Design review of a nanobody against a WGR domain-containing protein from Cyanobacteriota

Target sequence: MTSYTISQNSSQLYKNYLIVTRFARAWWWATVIDPSGIELTQGIFCHAEGQSSPREAIERAQRDIDTFDRHQGFYSSGH

Starting nanobody, numbered sequentially: EVQLQASGGGLVQPGGSLRLSCAASGITSEILLMSWYRQAPGKQREVVATIDGNLTLLYQDSVEGRFTISRDMAKNTVYLQMNSLKPEDTAVYFCNALIDEGGIKTYWGQGTQVTVSS

The predicted pose of the binder on its target:
């Protein structure tokens, strides 16, 4: 047994996005699901590096969501 | 093949109650989370409630205190008890499962119509 996969799937809603953590490939990752139920896997949500804790994976996902929302607001006229 | 069957919708007066069911079949991998979504006419689909494998329950703010999500592990079935229904709850309700099959995969059930009207 060379690895411990800890199935600590914490989940939360952040600005109606669903964030679900998982431990995979020796690191923590967060899956981000948009408010309509679509997994976001491209652009700023695509990461090559895992995180050392579930909290760090969640915090990265929250920052990604904030950035994504800000850029969508930028493309709206008069905002 | 994973299949989700949602049922229990109907017509109800404001203040009434309904209970939705979502039965999952064909499950061969770990379900990370099951959810209810809803889509009202002319609106985008939105998350309503989720339950994960640790029995953490999450609710959209507008339904918290009125709706309860629960799971029957023996039947692979998720329920949404909807109390104190309001006209703005009128929507097609969809169940959803997030499954770890070596990568994350999302499965959707057919919708069930909930109509809250005088």
């Amino acid at each position: 047994m060379t690895s411990y996969t800890i199935s600590q799937n914490s989940s939360q809603l952040y600005k109606n996005y669903l964030i679900v953590t998982r431990f995979a490939r020796a690191w923590w990752w967060a899956t981000v699901i948009d408010p309509s139920g679509i997994e976001l896997t491209q652009g700023i949500f695509c990461h090559a590096e895992g995180q050392s804790s579930p909290r760090e994976a969640i915090e990265r996902a929250q920052r990604d969501i904030d950035t994504f929302d800000r850029h969508q607001g930028f493309y709206s006229s008069g905002h | 093949e994973v299949q989700l069957q949602a049922s229990g919708g109907g017509l109800v007066q404001p203040g009434g109650s309904l209970r939705l069911s979502c039965a999952a079949s064909g499950i061969t991998s770990e379900i990370l989370l099951m959810s209810w979504y809803r889509q009202a006419p002319g609106k985008q689909r939105e998350v309503v409630a989720t339950i994960d494998g640790n029995l953490t329950l999450l609710y959209q703010d507008s339904v918290e205190g009125r709706f309860t999500i629960s799971r029957d592990m023996a039947k692979n079935t998720v329920y949404l008890q909807m109390n104190s229904l309001k006209p703005e709850d009128t929507a097609v309700y969809f169940c959803n499962a997030l499954i770890d099959e070596g990568g994350i995969k999302t499965y959707w059930g057919q919708g069930t119509q909930v109509t809250v009207s005088s």

All structures were computer models, and binding effects were predicted from them rather than measured.

1. The first mutant was L33F+D52I+Y59F+D100S. The binder's Leu33 had rested on target Leu18, its Asp52 hydrogen-bonded to target Ser11, its Tyr59 grazed target Leu13, and its Asp100 formed a salt bridge with target Arg22. With these changes, the nanobody was predicted to be a far looser partner. It had no reliable bound pose, so contacts could not explain the loss.

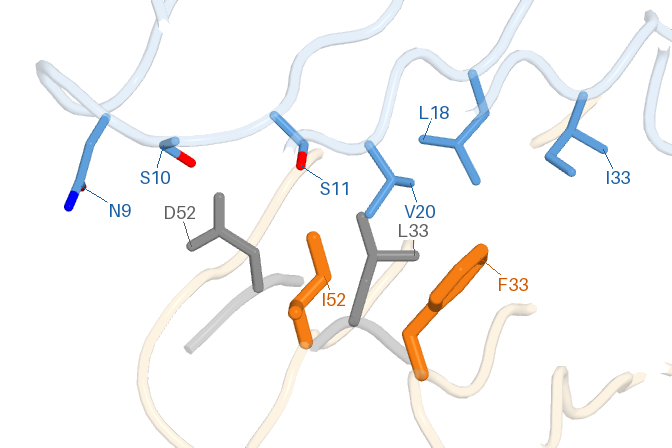
L33F and D52I near target Ser11 and Leu18, with old side chains gray, new ones orange and target residues blue. Dashes in these pictures mark polar contacts in a single prediction; a bond that most other predictions lack is treated as absent in the text.

2. T106Q replaced a CDR3 threonine that grazed target Gly37. Introducing it was predicted to leave binding about the same, and it was not kept. The longer glutamine hydrogen-bonded to the Gly37 backbone, perhaps merely replacing a bond to water.

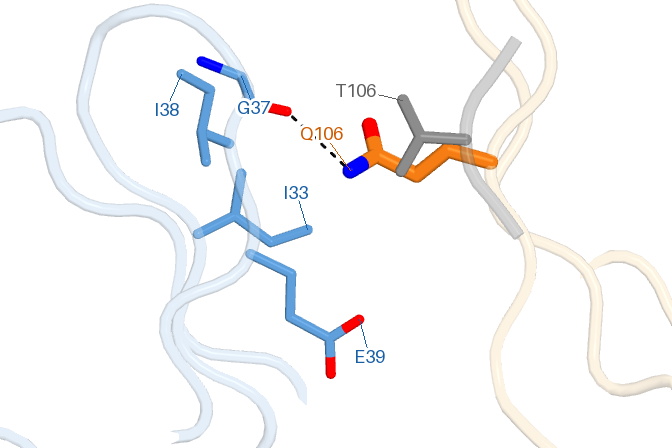
T106Q near target Gly37.

3. L33P+T50I+D52E+I104T altered the binder's Leu33 and Thr50, both against target Leu18, its Asp52, bonded to target Ser11, and its Ile104, against target Arg22 and Thr31. The set was expected to lower affinity sharply. Although binder Glu52 bonded to target Ser10 and Ser11, and binder Thr104 to target Thr31, packing on the target's Leu18, Arg22 and Gln12 receded. The new polar contacts may not have repaid that loss.

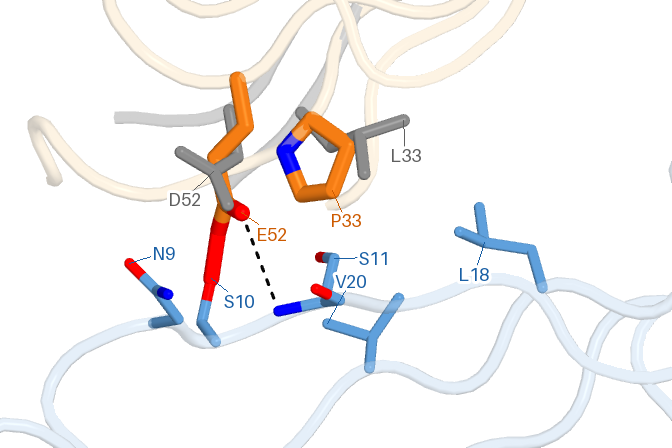
D52E and L33P near target Ser10, Ser11, Leu18 and Val20.

4. L58N replaced a CDR2 leucine lying against target Ser11, Gln12 and Leu13. Swapped in, it boosted predicted binding, and this mutant became the working design. The asparagine still met Gln12 and Leu13 and hydrogen-bonded to Ser11, whose backbone also gained a bond from binder Asp52. A small amide probably suited this partly polar strand better than leucine did.

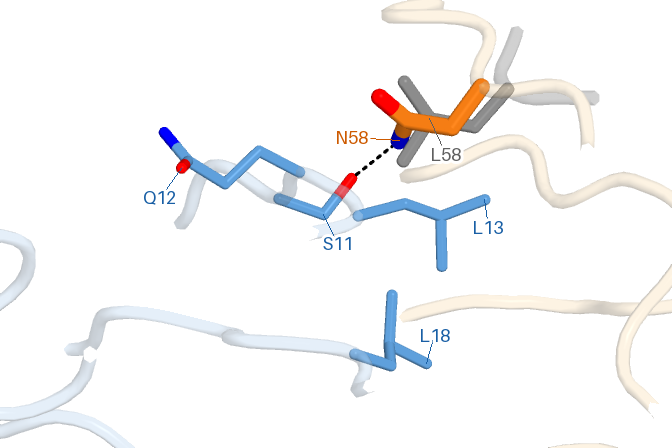
L58N beside target Ser11, Gln12 and Leu13.

5. L32V+D52I+D100G+I104Y changed residues that had, respectively, brushed target Asn9, bonded to target Ser11, formed the salt bridge with target Arg22 and leaned on that arginine. The modelled target found this mutant a much looser partner. No dependable pose emerged to show why, though it shared D52I and the loss of binder Asp100 with the first mutant.

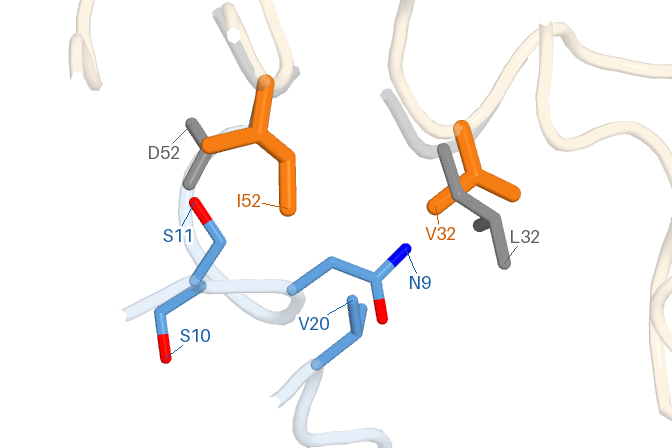
D52I and L32V near target Asn9, Ser10 and Ser11.

6. Next came N54G+L57P+I104V+K105R. The binder's Asn54 had bonded to the target's Asn9 backbone and its Ile104 lay against target Arg22, while its Leu57 and Lys105 had no lasting contacts. Introducing the set left computed binding essentially intact, and it was set aside. The glycine only skimmed target Ser7, but the valine still met Arg22, apparently an adequate substitute.

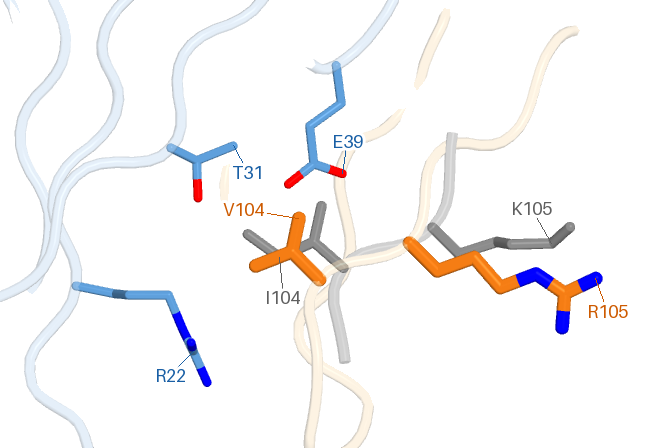
I104V and K105R near target Arg22, Thr31 and Glu39.

7. L33S+N54G+N58K+D100N replaced side chains that touched target Leu18, bonded to target Asn9 and Ser11, and paired with target Arg22. These changes were expected to lower affinity. The serine met target Val20 instead of Leu18, the lysine made no hydrogen bond to Ser11, and the salt bridge vanished, as did binder Val47's backbone bond to target Pro35. Any of these losses could have outweighed the contacts gained elsewhere.

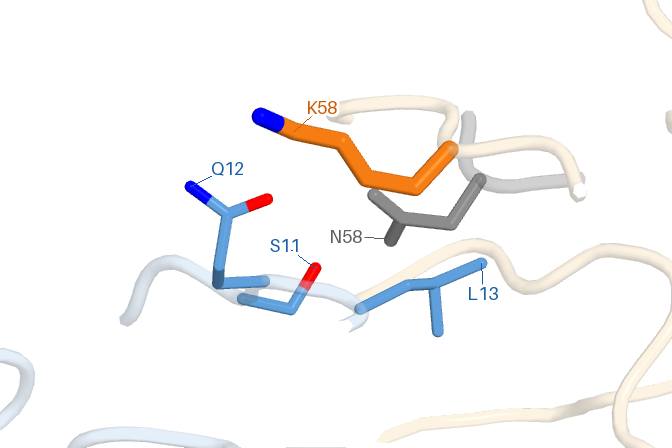
N58K beside target Ser11, Gln12 and Leu13.

8. N54G alone removed the CDR2 side chain bonded to the backbone of target Asn9. Swapped into the working design, it did not appreciably alter predicted binding and was not retained. The glycine made no persistent contact, suggesting that the bond was dispensable.

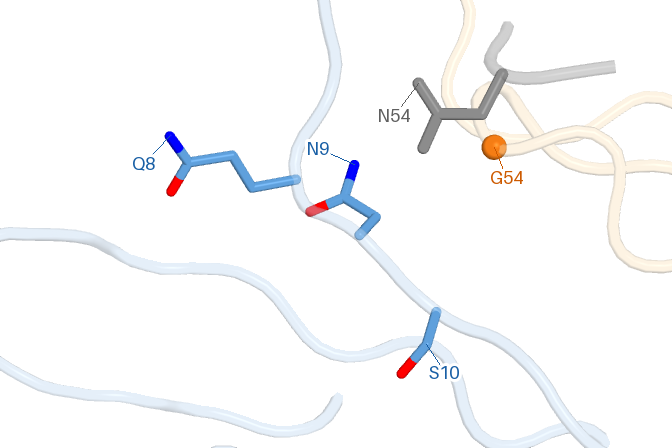
N54G near target Gln8, Asn9 and Ser10.

9. N58L+T106N replaced the binder's Asn58, bonded to target Ser11, and its Thr106, which had no steady partner. With both engineered in, the nanobody was a looser predicted partner. The new asparagine bonded to the target's Gly37 backbone, while the leucine touched Ser11 without bonding. Given mutant 4, the return to leucine was the likelier cause.

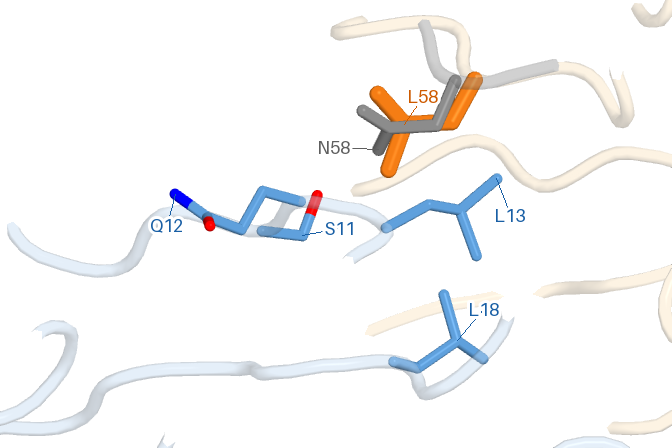
N58L beside target Ser11, Gln12 and Leu13.

10. I31G removed a CDR1 side chain with no regular target contact. Introducing it was predicted to leave binding much as it was, and the working design stood. The glycine only brushed target Tyr4, so little seemed gained or lost.

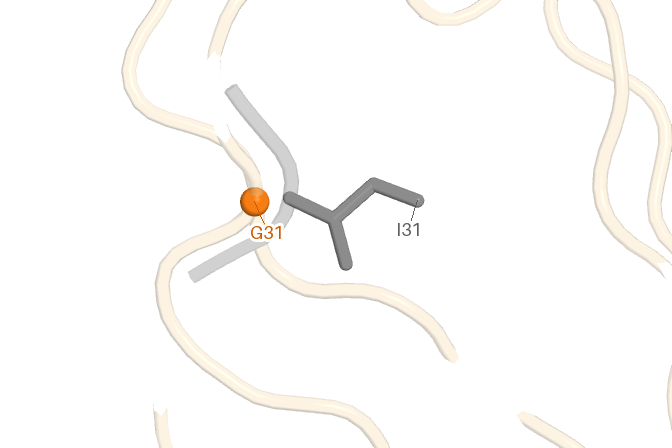
I31G, with no target residue near enough to draw.

11. T106Q was tried again, now alongside binder Asn58, where the threonine lacked a stable contact. It was expected to leave affinity about level and was not adopted. The bond to the target's Gly37 backbone reappeared, again seemingly worth little alone.

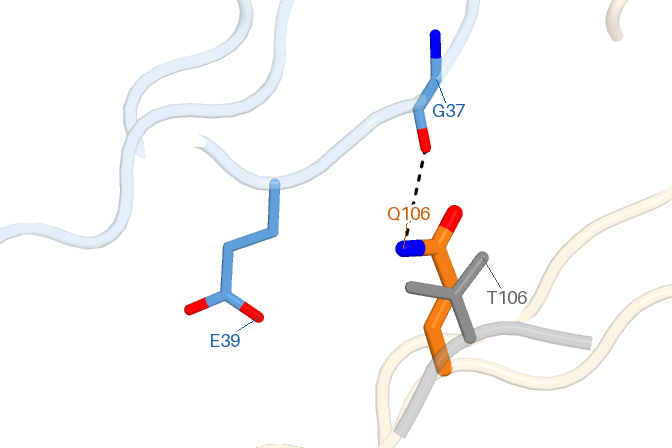
T106Q near target Gly37 and Glu39.

12. N54G+L57K+I104P+T106Q changed the binder's Asn54, bonded to target Asn9, its Ile104, against target Arg22, and its unengaged Leu57 and Thr106. Swapped in together, they boosted modelled binding and were carried forward. The proline lay against target Arg22 and Thr31, and binder Leu32 also reached that arginine. The glutamine bonded to target Gly37, the glycine skimmed target Tyr4, Ile6 and Asn9, and the lysine stayed free. Proline may have steadied CDR3, though this mutant could not apportion the credit.

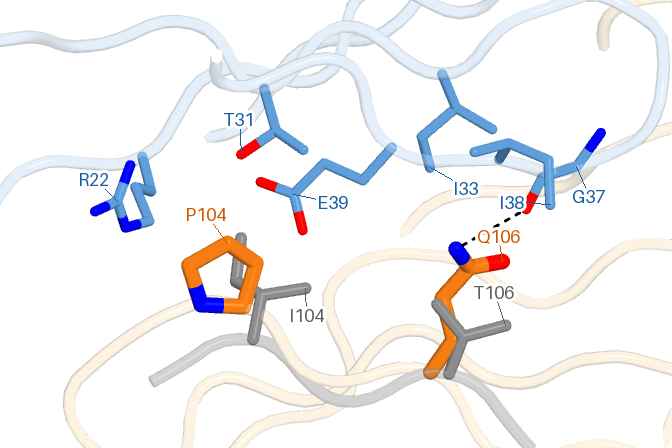
I104P and T106Q near target Arg22, Thr31 and Gly37.

13. L32F+G53P+G54E+Q106K altered the binder's Leu32, against target Arg22, its unengaged Gly53, its Gly54, lightly touching target Tyr4, Ile6 and Asn9, and its Gln106, bonded to target Gly37. The target was predicted to find this a far looser partner. The lysine kept the Gly37 bond, but the phenylalanine only grazed target Val20 and Arg22, and the glutamate hardly reached target Ser7. Poorer packing or a CDR2 turn strained by losing both glycines might have been responsible.

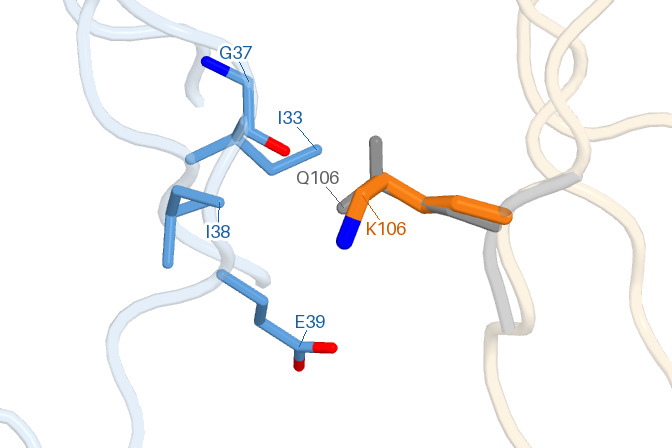
Q106K near target Gly37 and Glu39.

14. I31G+L55G removed side chains from CDR1 and CDR2, neither in steady contact with the target. Introducing the pair raised predicted binding, and both joined the working design. Binder Gly31 formed backbone-to-backbone hydrogen bonds with target Thr5 and Ser7, binder Glu30 bonded to that serine, and the backbone of binder Leu32 bonded to target Asn9. Flexibility probably let CDR1 settle along this stretch. Since I31G alone had been neutral, the gain may have needed mutant 12's changes or binder Gly55, which itself had no lasting contact.

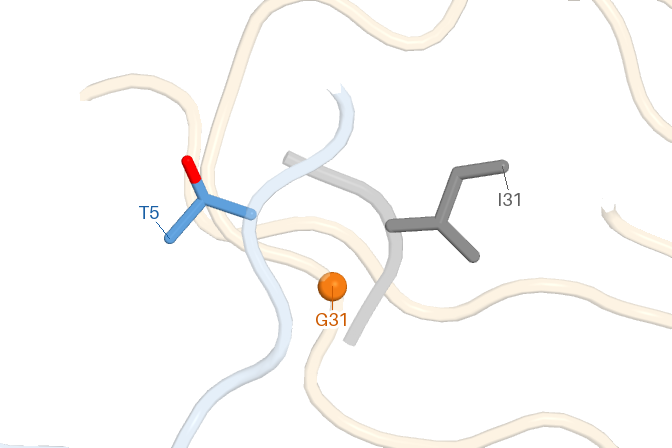
I31G beside target Thr5.

15. T28H replaced a CDR1 threonine that just reached target Thr2. It was expected to leave affinity roughly intact and was not kept. The histidine found no consistent partner, suggesting a peripheral position.

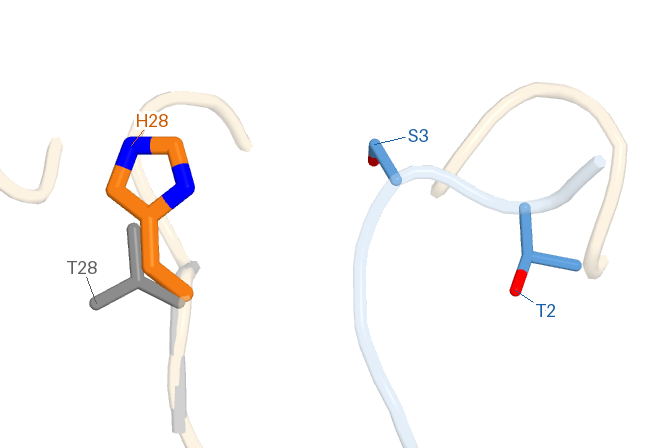
T28H near target Thr2 and Ser3.

16. P104I reverted the CDR3 proline lying against target Arg22 and Thr31. Swapped into the working design, it impaired computed binding. The isoleucine met target Arg22 and Glu39 instead, and binder Gly31 lost its bonds to target Thr5 and Ser7. This isolated a benefit of proline, which perhaps held the target in a position that also suited CDR1.

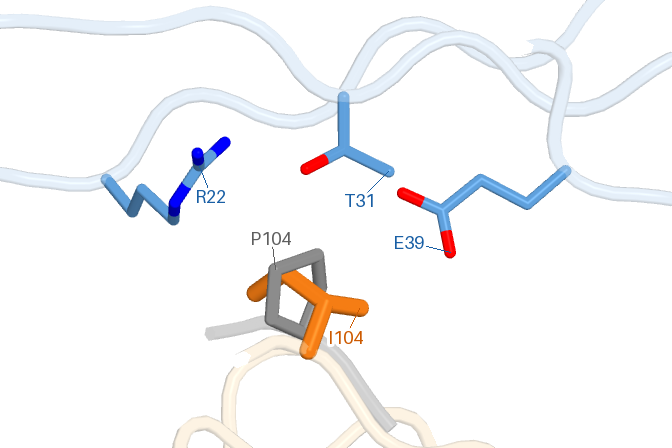
P104I near target Arg22, Thr31 and Glu39.

The best design was mutant 14, carrying I31G+N54G+L55G+L57K+L58N+I104P+T106Q. Its interface was modelled with confidence, and its predicted binding was far better than the starting nanobody's.

Final sequence: EVQLQASGGGLVQPGGSLRLSCAASGITSEGLLMSWYRQAPGKQREVVATIDGGGTKNYQDSVEGRFTISRDMAKNTVYLQMNSLKPEDTAVYFCNALIDEGGPKQYWGQGTQVTVSS

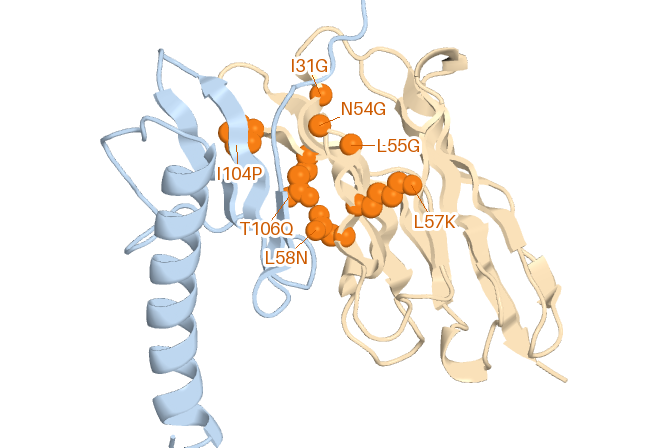
The final complex, with the target pale blue, the binder pale orange and side chains differing from the start as orange spheres.

The predictions favored short polar side chains, the binder's Asp52 and Asn58, facing target Ser11, and proline at binder position 104 against target Arg22 and Thr31. In combination with other changes, they favored binder glycines at 31 and 54, whose backbones bonded along the target's Thr5 to Asn9 loop. The best design also retained its Leu33, Thr50 and Leu98 over the hydrophobic patch of target Leu18, Val20 and Ile33, and its framework Tyr37, Arg45, Val47 and Trp108 around target Pro35 to Gly37.

The predictions disfavored every mutant that replaced binder Leu32, Leu33, Asp52, Gly53 or Asp100, although none of these was changed alone. They also argued against giving up binder Asn58 or Pro104, and against relying on one extra hydrogen bond to target Gly37.